# Substitutions in a minibinder against an Agrococcus DivIVA domain-containing protein

The target is a DivIVA domain-containing protein from Agrococcus.

Target sequence: MLTADDVISARFATTRFGPGYDMDAVDDFLDRVARTLRAYAEHDGDGIELLAADIPAQRFSVTTFREGYAQLEVDDFLDRAETALRALEAAALRGPAGA

Starting minibinder: SDILDELQEVLRKVSPKYAHYVIKFRRLLRKASGDPELAREIRERLRRIIEELRRIAAASDSGELDPEEVAEQAAKVADEMDELLRESERRLAQ

This is the structural model for those sequences.
């Protein structure tokens, strides 16, 4: 399962010729993903900033004449992040629901 | 080896809750790439931060610092990282 450390370590190819995602926007969103995954790992409910559904809802500006992150690599990575968050959400509902 | 990889490694060992700062510094260094002097200054301060985190890790391993003391010192390093981020962003805005 994708971890906060995996998100922090993630590197994406950059585009020089062709469209890419705005790198600052992607990095800002990944910071929130990493903090959320850490919050789950540490059982810190107040630190949960994102829902799994927020990932497919996120939109990034596209670059054309400056460097951007390769869109397919970011999309594939965020699919893994969405899957991880959905699993954690399901587990949290089962655990806290008994309390 | 990348300075950000080194930073992540020591943060993960000392205080994992601050490891996401690596993403903030990746963004900062990218923004500073057009200003080689600023980029060098940021990297120099990051190396001093890494050295301080390594010292904290060693003191924790030896038993010189207990977990509460480690957390206190890590929080001070997080303040230093925040200051570096804010100072560098102000300089980029000039």

Every structure and every verdict on binding here comes from computational prediction, not measurement.

## Step 1. R27K

Basically, R27K in the binder's second helix pushes predicted binding sharply upward. Arginine lies against target D24 and D28 and forms salt bridges with both, whereas lysine rests on D24 and bridges to D28. Either positive side chain complements this acidic patch, so the contacts do not explain the large gain. The K27 variant becomes the incumbent, the design on which the next substitutions are made.

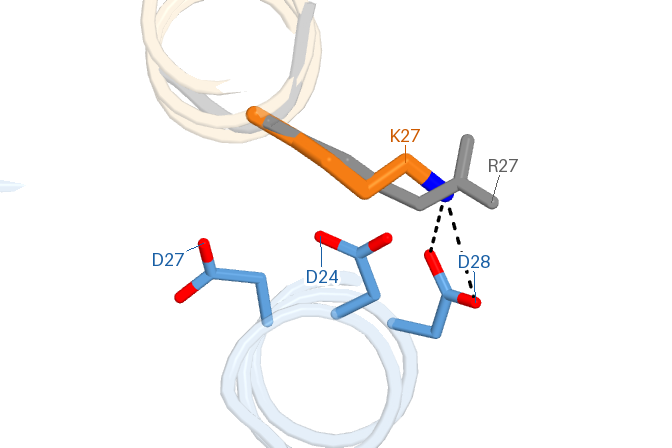
R27K beside target D24, D27 and D28, with the old side chain gray, the new one orange and target residues blue. These views use one predicted model apiece and draw its polar contacts as dashes; only those that persist from model to model count as bonds in the text.

## Step 2. D5L and I23L

For D5L with I23L, the predicted outcome is a loss of affinity. Binder position 5, in the first helix, gives up its salt bridge to target R11. In the second helix, L23 keeps isoleucine's contacts with target I8, L30 and D31 but loses D27. This step alone cannot assign the blame, and neither substitution is kept.

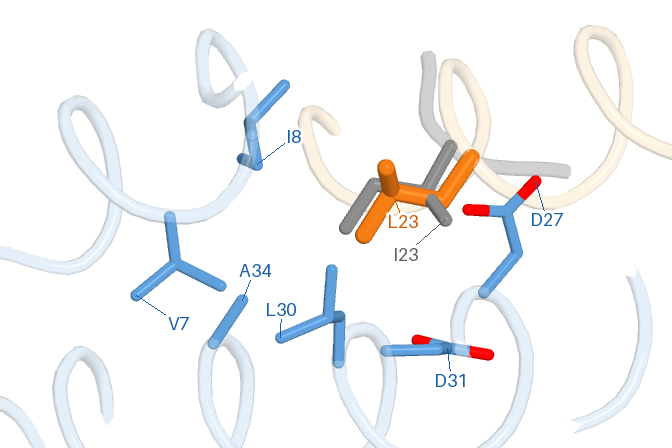
I23L among target I8, D27, L30 and D31.

## Step 3. D5I

Next to the incumbent, the D5I variant is predicted to bind about equally well. Isoleucine makes no lasting target contact, which suggests that the lost salt bridge to target R11 contributes little, as is common for ion pairs exposed to water. The binder keeps D5.

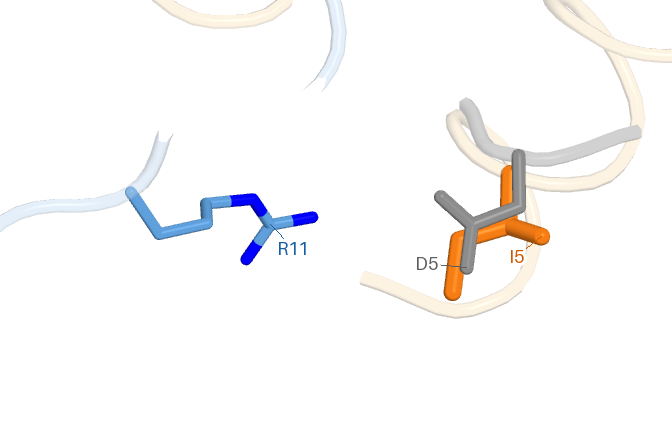
D5I near target R11.

## Step 4. I23L

I23L, when placed alone in the incumbent, shifts predicted binding unfavorably. Contact with target D27 again disappears, although binder H20 now leans on target D31. Leucine and isoleucine are equal in size but branch differently, so the site probably selects for shape. This substitution could also account for the loss in step 2, and I23 stays.

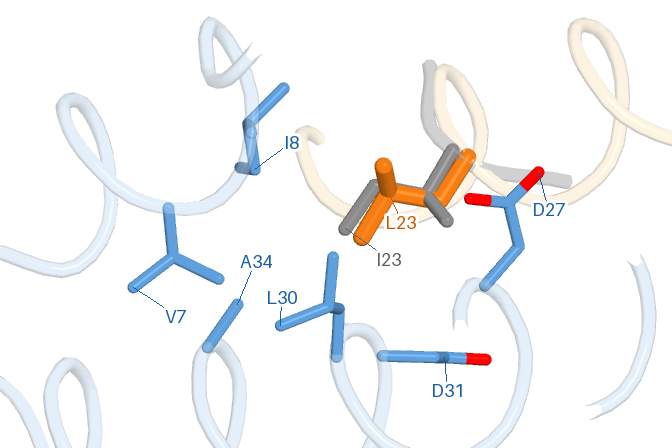
I23L with target V7, I8, D27, L30, D31 and A34.

## Step 5. I23N

I23N pushes predicted binding steeply downward. Isoleucine nestles among target I8, D27, L30 and D31, but with asparagine no reliable complex emerges. A polar amide is probably a poor partner for the hydrocarbon side chains of I8 and L30. The incumbent stands.

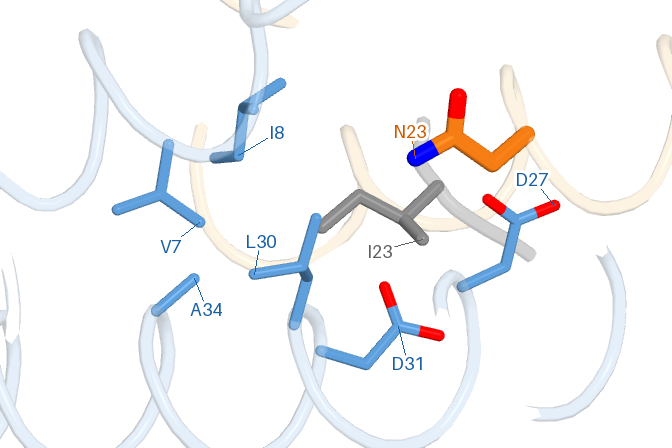
I23N among target I8, D27, L30 and D31.

## Step 6. R12K and V22L

For R12K with V22L, the prediction is a large loss of affinity. In the incumbent, R12 on the first helix lies against target D5 in a salt bridge, and V22 on the second touches target I8. The variant cannot be placed on the target with confidence. Lysine's shorter reach, leucine's extra bulk or both may be responsible, and neither is kept.

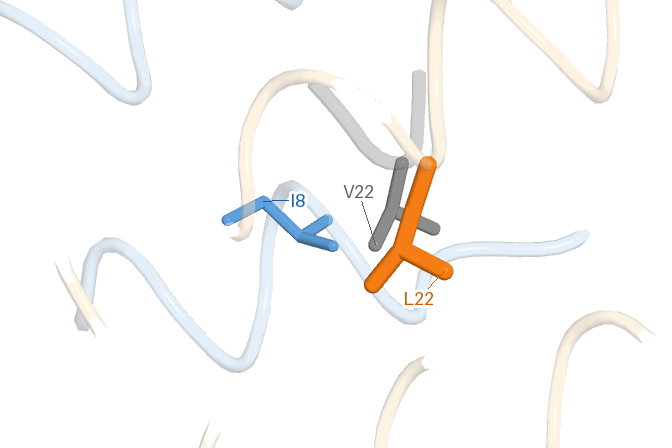
V22L beside target I8.

## Step 7. Q8L

Compared with the incumbent, the Q8L variant is expected to bind worse. From the first helix, glutamine touches target I8 and hydrogen bonds to target S9 and the backbone of target D5. Leucine retains only the I8 contact, apparently offering nothing in exchange for the lost bonds. The binder keeps Q8.

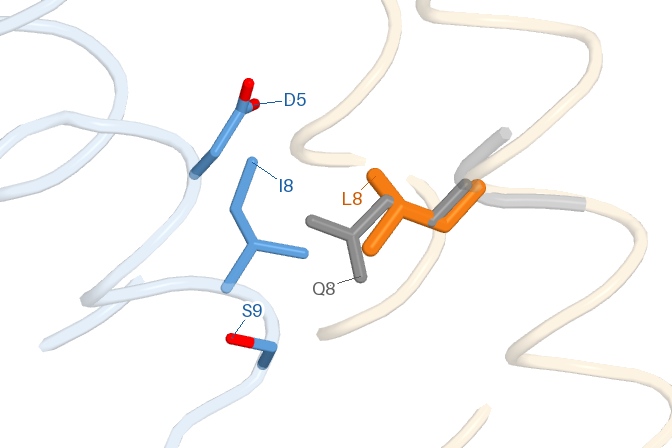
Q8L beside target D5, I8 and S9.

## Step 8. P16S and K27N

P16S and K27N, placed together in the incumbent, shift modelled binding unfavorably. Proline, in the second helix, rests on target R38 and hydrogen bonds to it through the backbone. Serine bonds to target E42 instead, while binder K17 takes up contact with R38.

Asparagine trades lysine's salt bridge with target D28 for hydrogen bonds to target D24 and D27. Removing a positive charge from this acidic patch may be costly, but the two effects cannot be separated. Both substitutions are dropped.

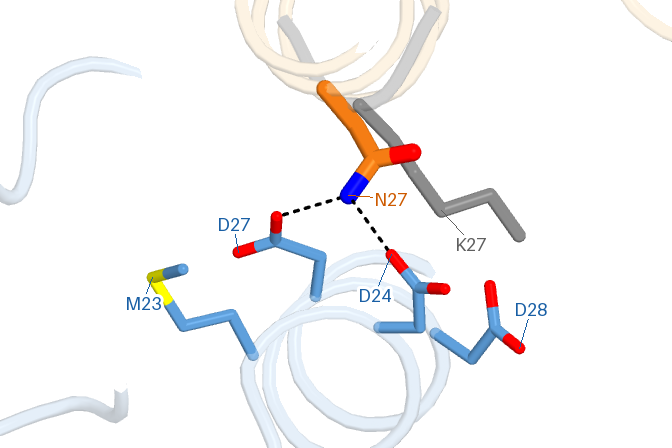
K27N facing target M23, D24, D27 and D28.

## Step 9. Q8F

Q8F pushes predicted binding upward. Like leucine, phenylalanine gives up glutamine's hydrogen bonds, but its ring spreads across target D5, I8 and S9, and this broader coverage plausibly repays the loss. Binder R26 also gains a hydrogen bond to the backbone of target I8. The incumbent now carries F8 and K27.

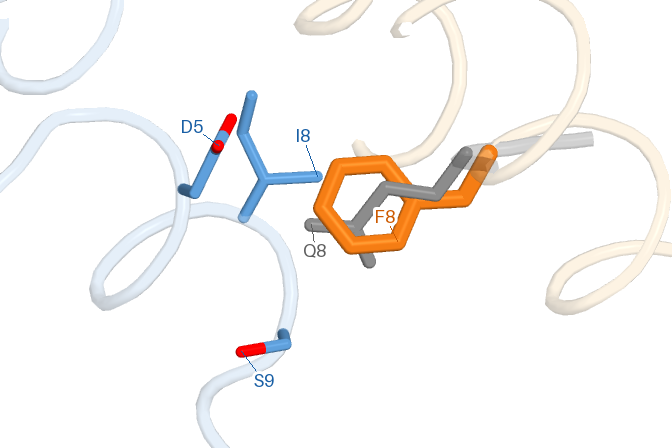
Q8F beside target D5, I8 and S9.

## Step 10. K27R

For K27R, the computed outcome is a large loss of affinity. Here both side chains lie against target D24 and D28 and form a salt bridge with D28. The result agrees with step 1, though the contacts again offer no reason. K27 stays.

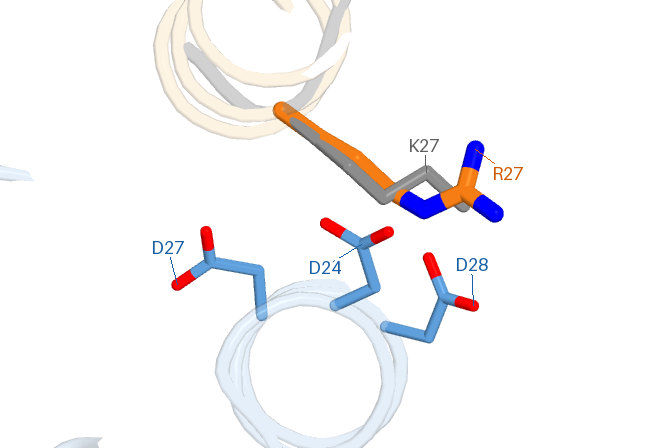
K27R beside target D24, D27 and D28.

## Step 11. D2G

Next to the incumbent, the D2G variant binds about as well in the prediction. Binder D2, in a loop at the start of the chain, pairs with target R11, while glycine has no stable partner. As in step 3, an individual salt bridge to R11 appears dispensable. The incumbent is unchanged.

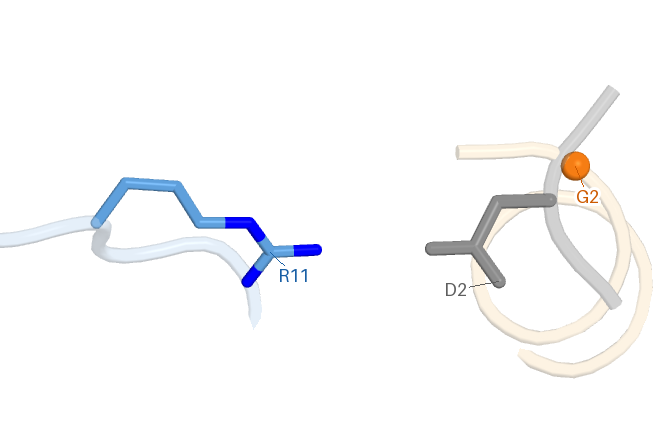
D2G near target R11.

## Step 12. K24R

K24R, when placed in the incumbent's second helix, shifts predicted binding favorably. Arginine preserves the salt bridge to target D31 and also presses against that residue. The added packing may outweigh both the nearby positive charge of target R35 and the loss of hydrogen bonds from binder H20 to target D31 and from binder R26 to the target A10 backbone. R24 joins F8 and K27.

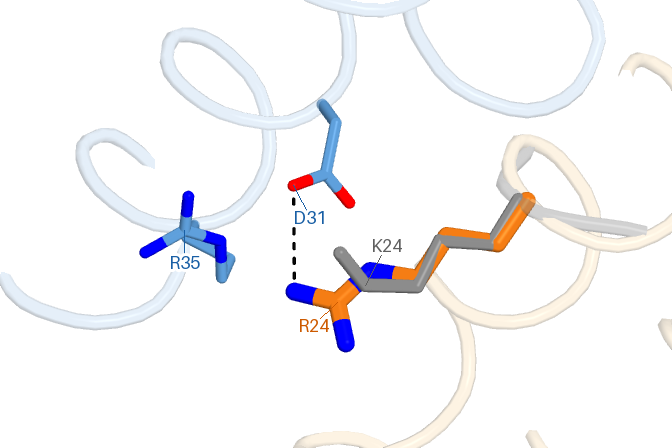
K24R beside target D31 and R35.

## Step 13. I23K and R30K

Together, I23K and R30K push predicted binding far downward, leaving no trustworthy bound structure. The first puts a charge where isoleucine meets the nonpolar target residues I8 and L30. The second replaces an arginine, farther along the same helix, that touches target M23, bonds to its backbone and bridges to target D24 and D27. Step 5 makes position 23 a likely culprit, but R30K is not tested alone. Neither is kept.

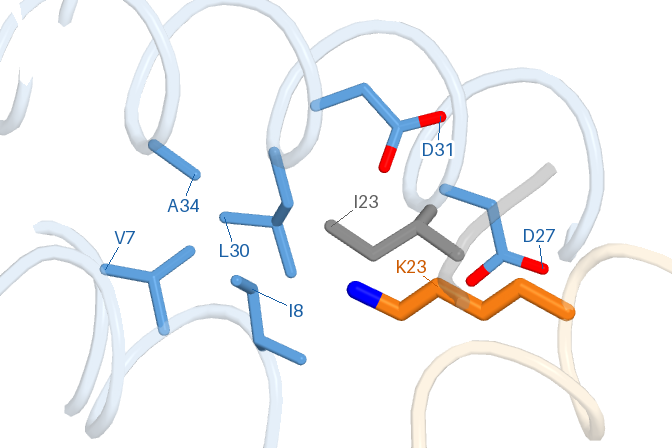
I23K among target I8, D27, L30 and D31.

## Step 14. K27R

For K27R, now alongside binder R24, the predicted outcome is again a large loss of affinity. Arginine keeps lysine's contacts with target D24 and D28 and even adds a salt bridge to D24. The preference remains unexplained, and it shows that extra salt bridges need not mean a better design. K27 stays.

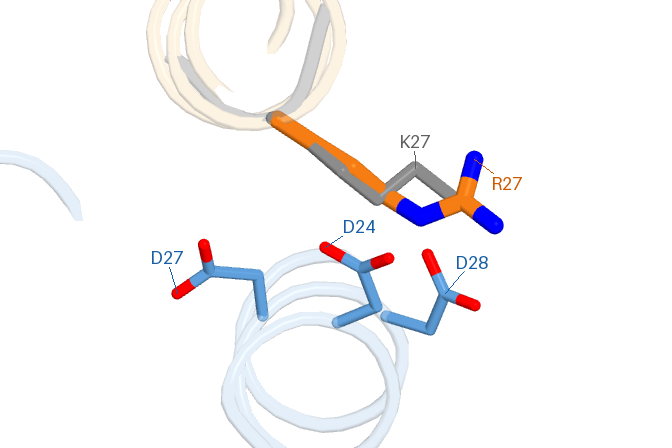
K27R facing target D24, D27 and D28.

## Step 15. R26E

Against the incumbent, the R26E variant is predicted to bind far worse. Binder R26, in the second helix, forms a salt bridge with target D27, while the glutamate variant finds no dependable binding position. Reversing the charge probably turns attraction into repulsion. R26 is retained.

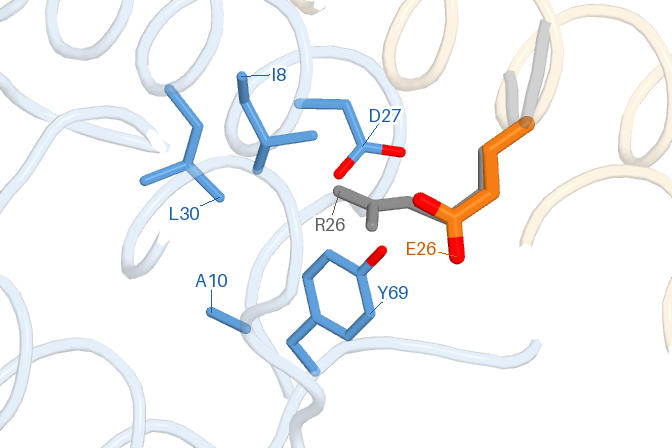
R26E, laid onto the earlier design's pose, near target I8, A10, D27, L30 and Y69.

## Step 16. F8H and R24L

F8H and R24L, placed together in the incumbent, shift computed binding favorably. Histidine keeps a ring against target D5 and I8, loses S9 and adds a hydrogen bond to that same D5. Leucine still touches target D31, giving up the salt bridge but removing a positive charge near target R35. Binder H20 regains its hydrogen bond to D31. Either substitution could supply the gain, and both are carried forward.

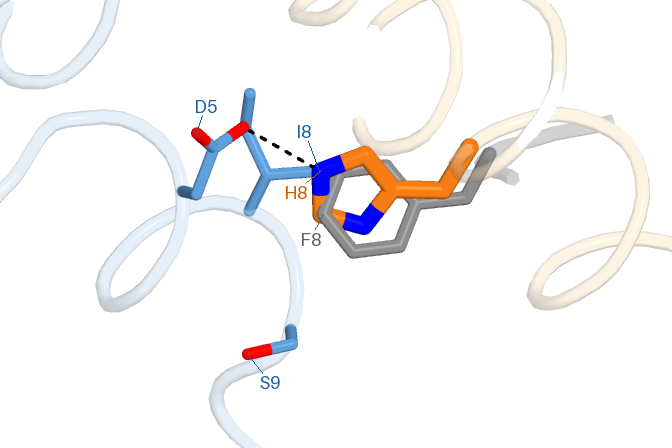
F8H beside target D5, I8 and S9.

## Step 17. P16T and R26I

Basically, P16T with R26I sends predicted binding sharply downward. Threonine, like serine earlier, exchanges proline's contacts with target R38 for a hydrogen bond to target E42. Isoleucine only grazes target R11 and D27, losing arginine's salt bridge to D27 and its hydrogen bonds to the target backbone at I8 and A10. Both substitutions may contribute, and neither is kept.

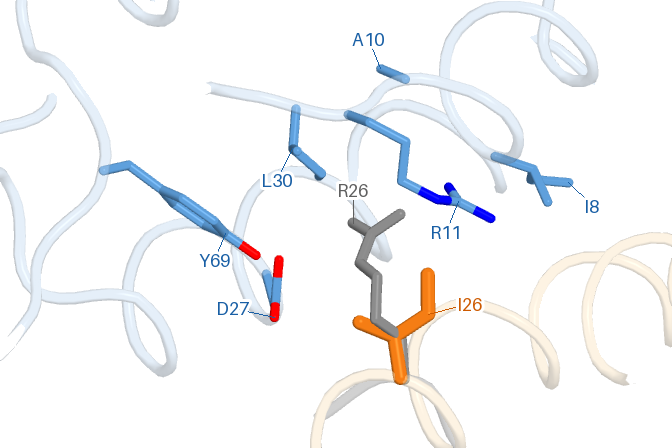
R26I near target I8, A10, R11 and D27.

## What the target wants from a binder

The best design comes from step 16. It differs from the start by Q8H, K24L and R27K and is predicted to bind far better.

Final sequence: SDILDELHEVLRKVSPKYAHYVILFRKLLRKASGDPELAREIRERLRRIIEELRRIAAASDSGELDPEEVAEQAAKVADEMDELLRESERRLAQ

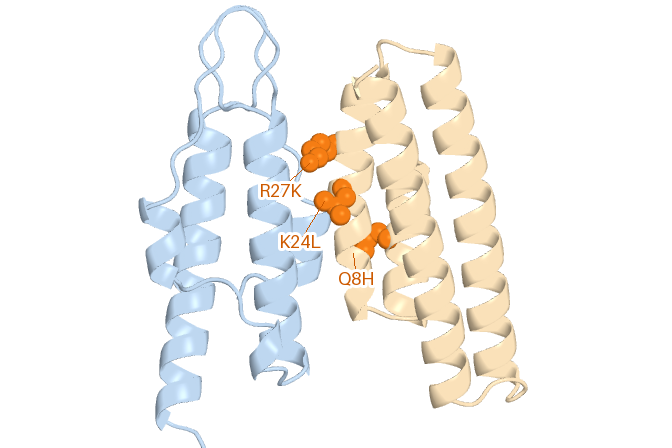
The final complex, with the target pale blue, the binder pale orange and side chains that differ from the start as orange spheres.

The predictions favor a second helix that presents positive side chains to the target's acidic D24, D27 and D28. Binder R26, K27 and R30 fill this role, with lysine strongly preferred over arginine at 27. Beside them, isoleucine is the best residue tried at 23, where it meets target I8 and L30. At binder position 24, packing against target D31 accompanies both gains, and a charge appears optional.

On the first helix, the predictions favor a ring at position 8 against target D5 and I8, either phenylalanine or, together with binder L24, histidine. Binder D2 and D5 each tolerate losing their salt bridge. Binder R12, P16, V22 and R30 are sensible to keep, although the evidence for them comes only from paired substitutions.

The choices to avoid in the binder are leucine at 8 or 23, a polar residue at 23, a negative charge at 26 and arginine at 27.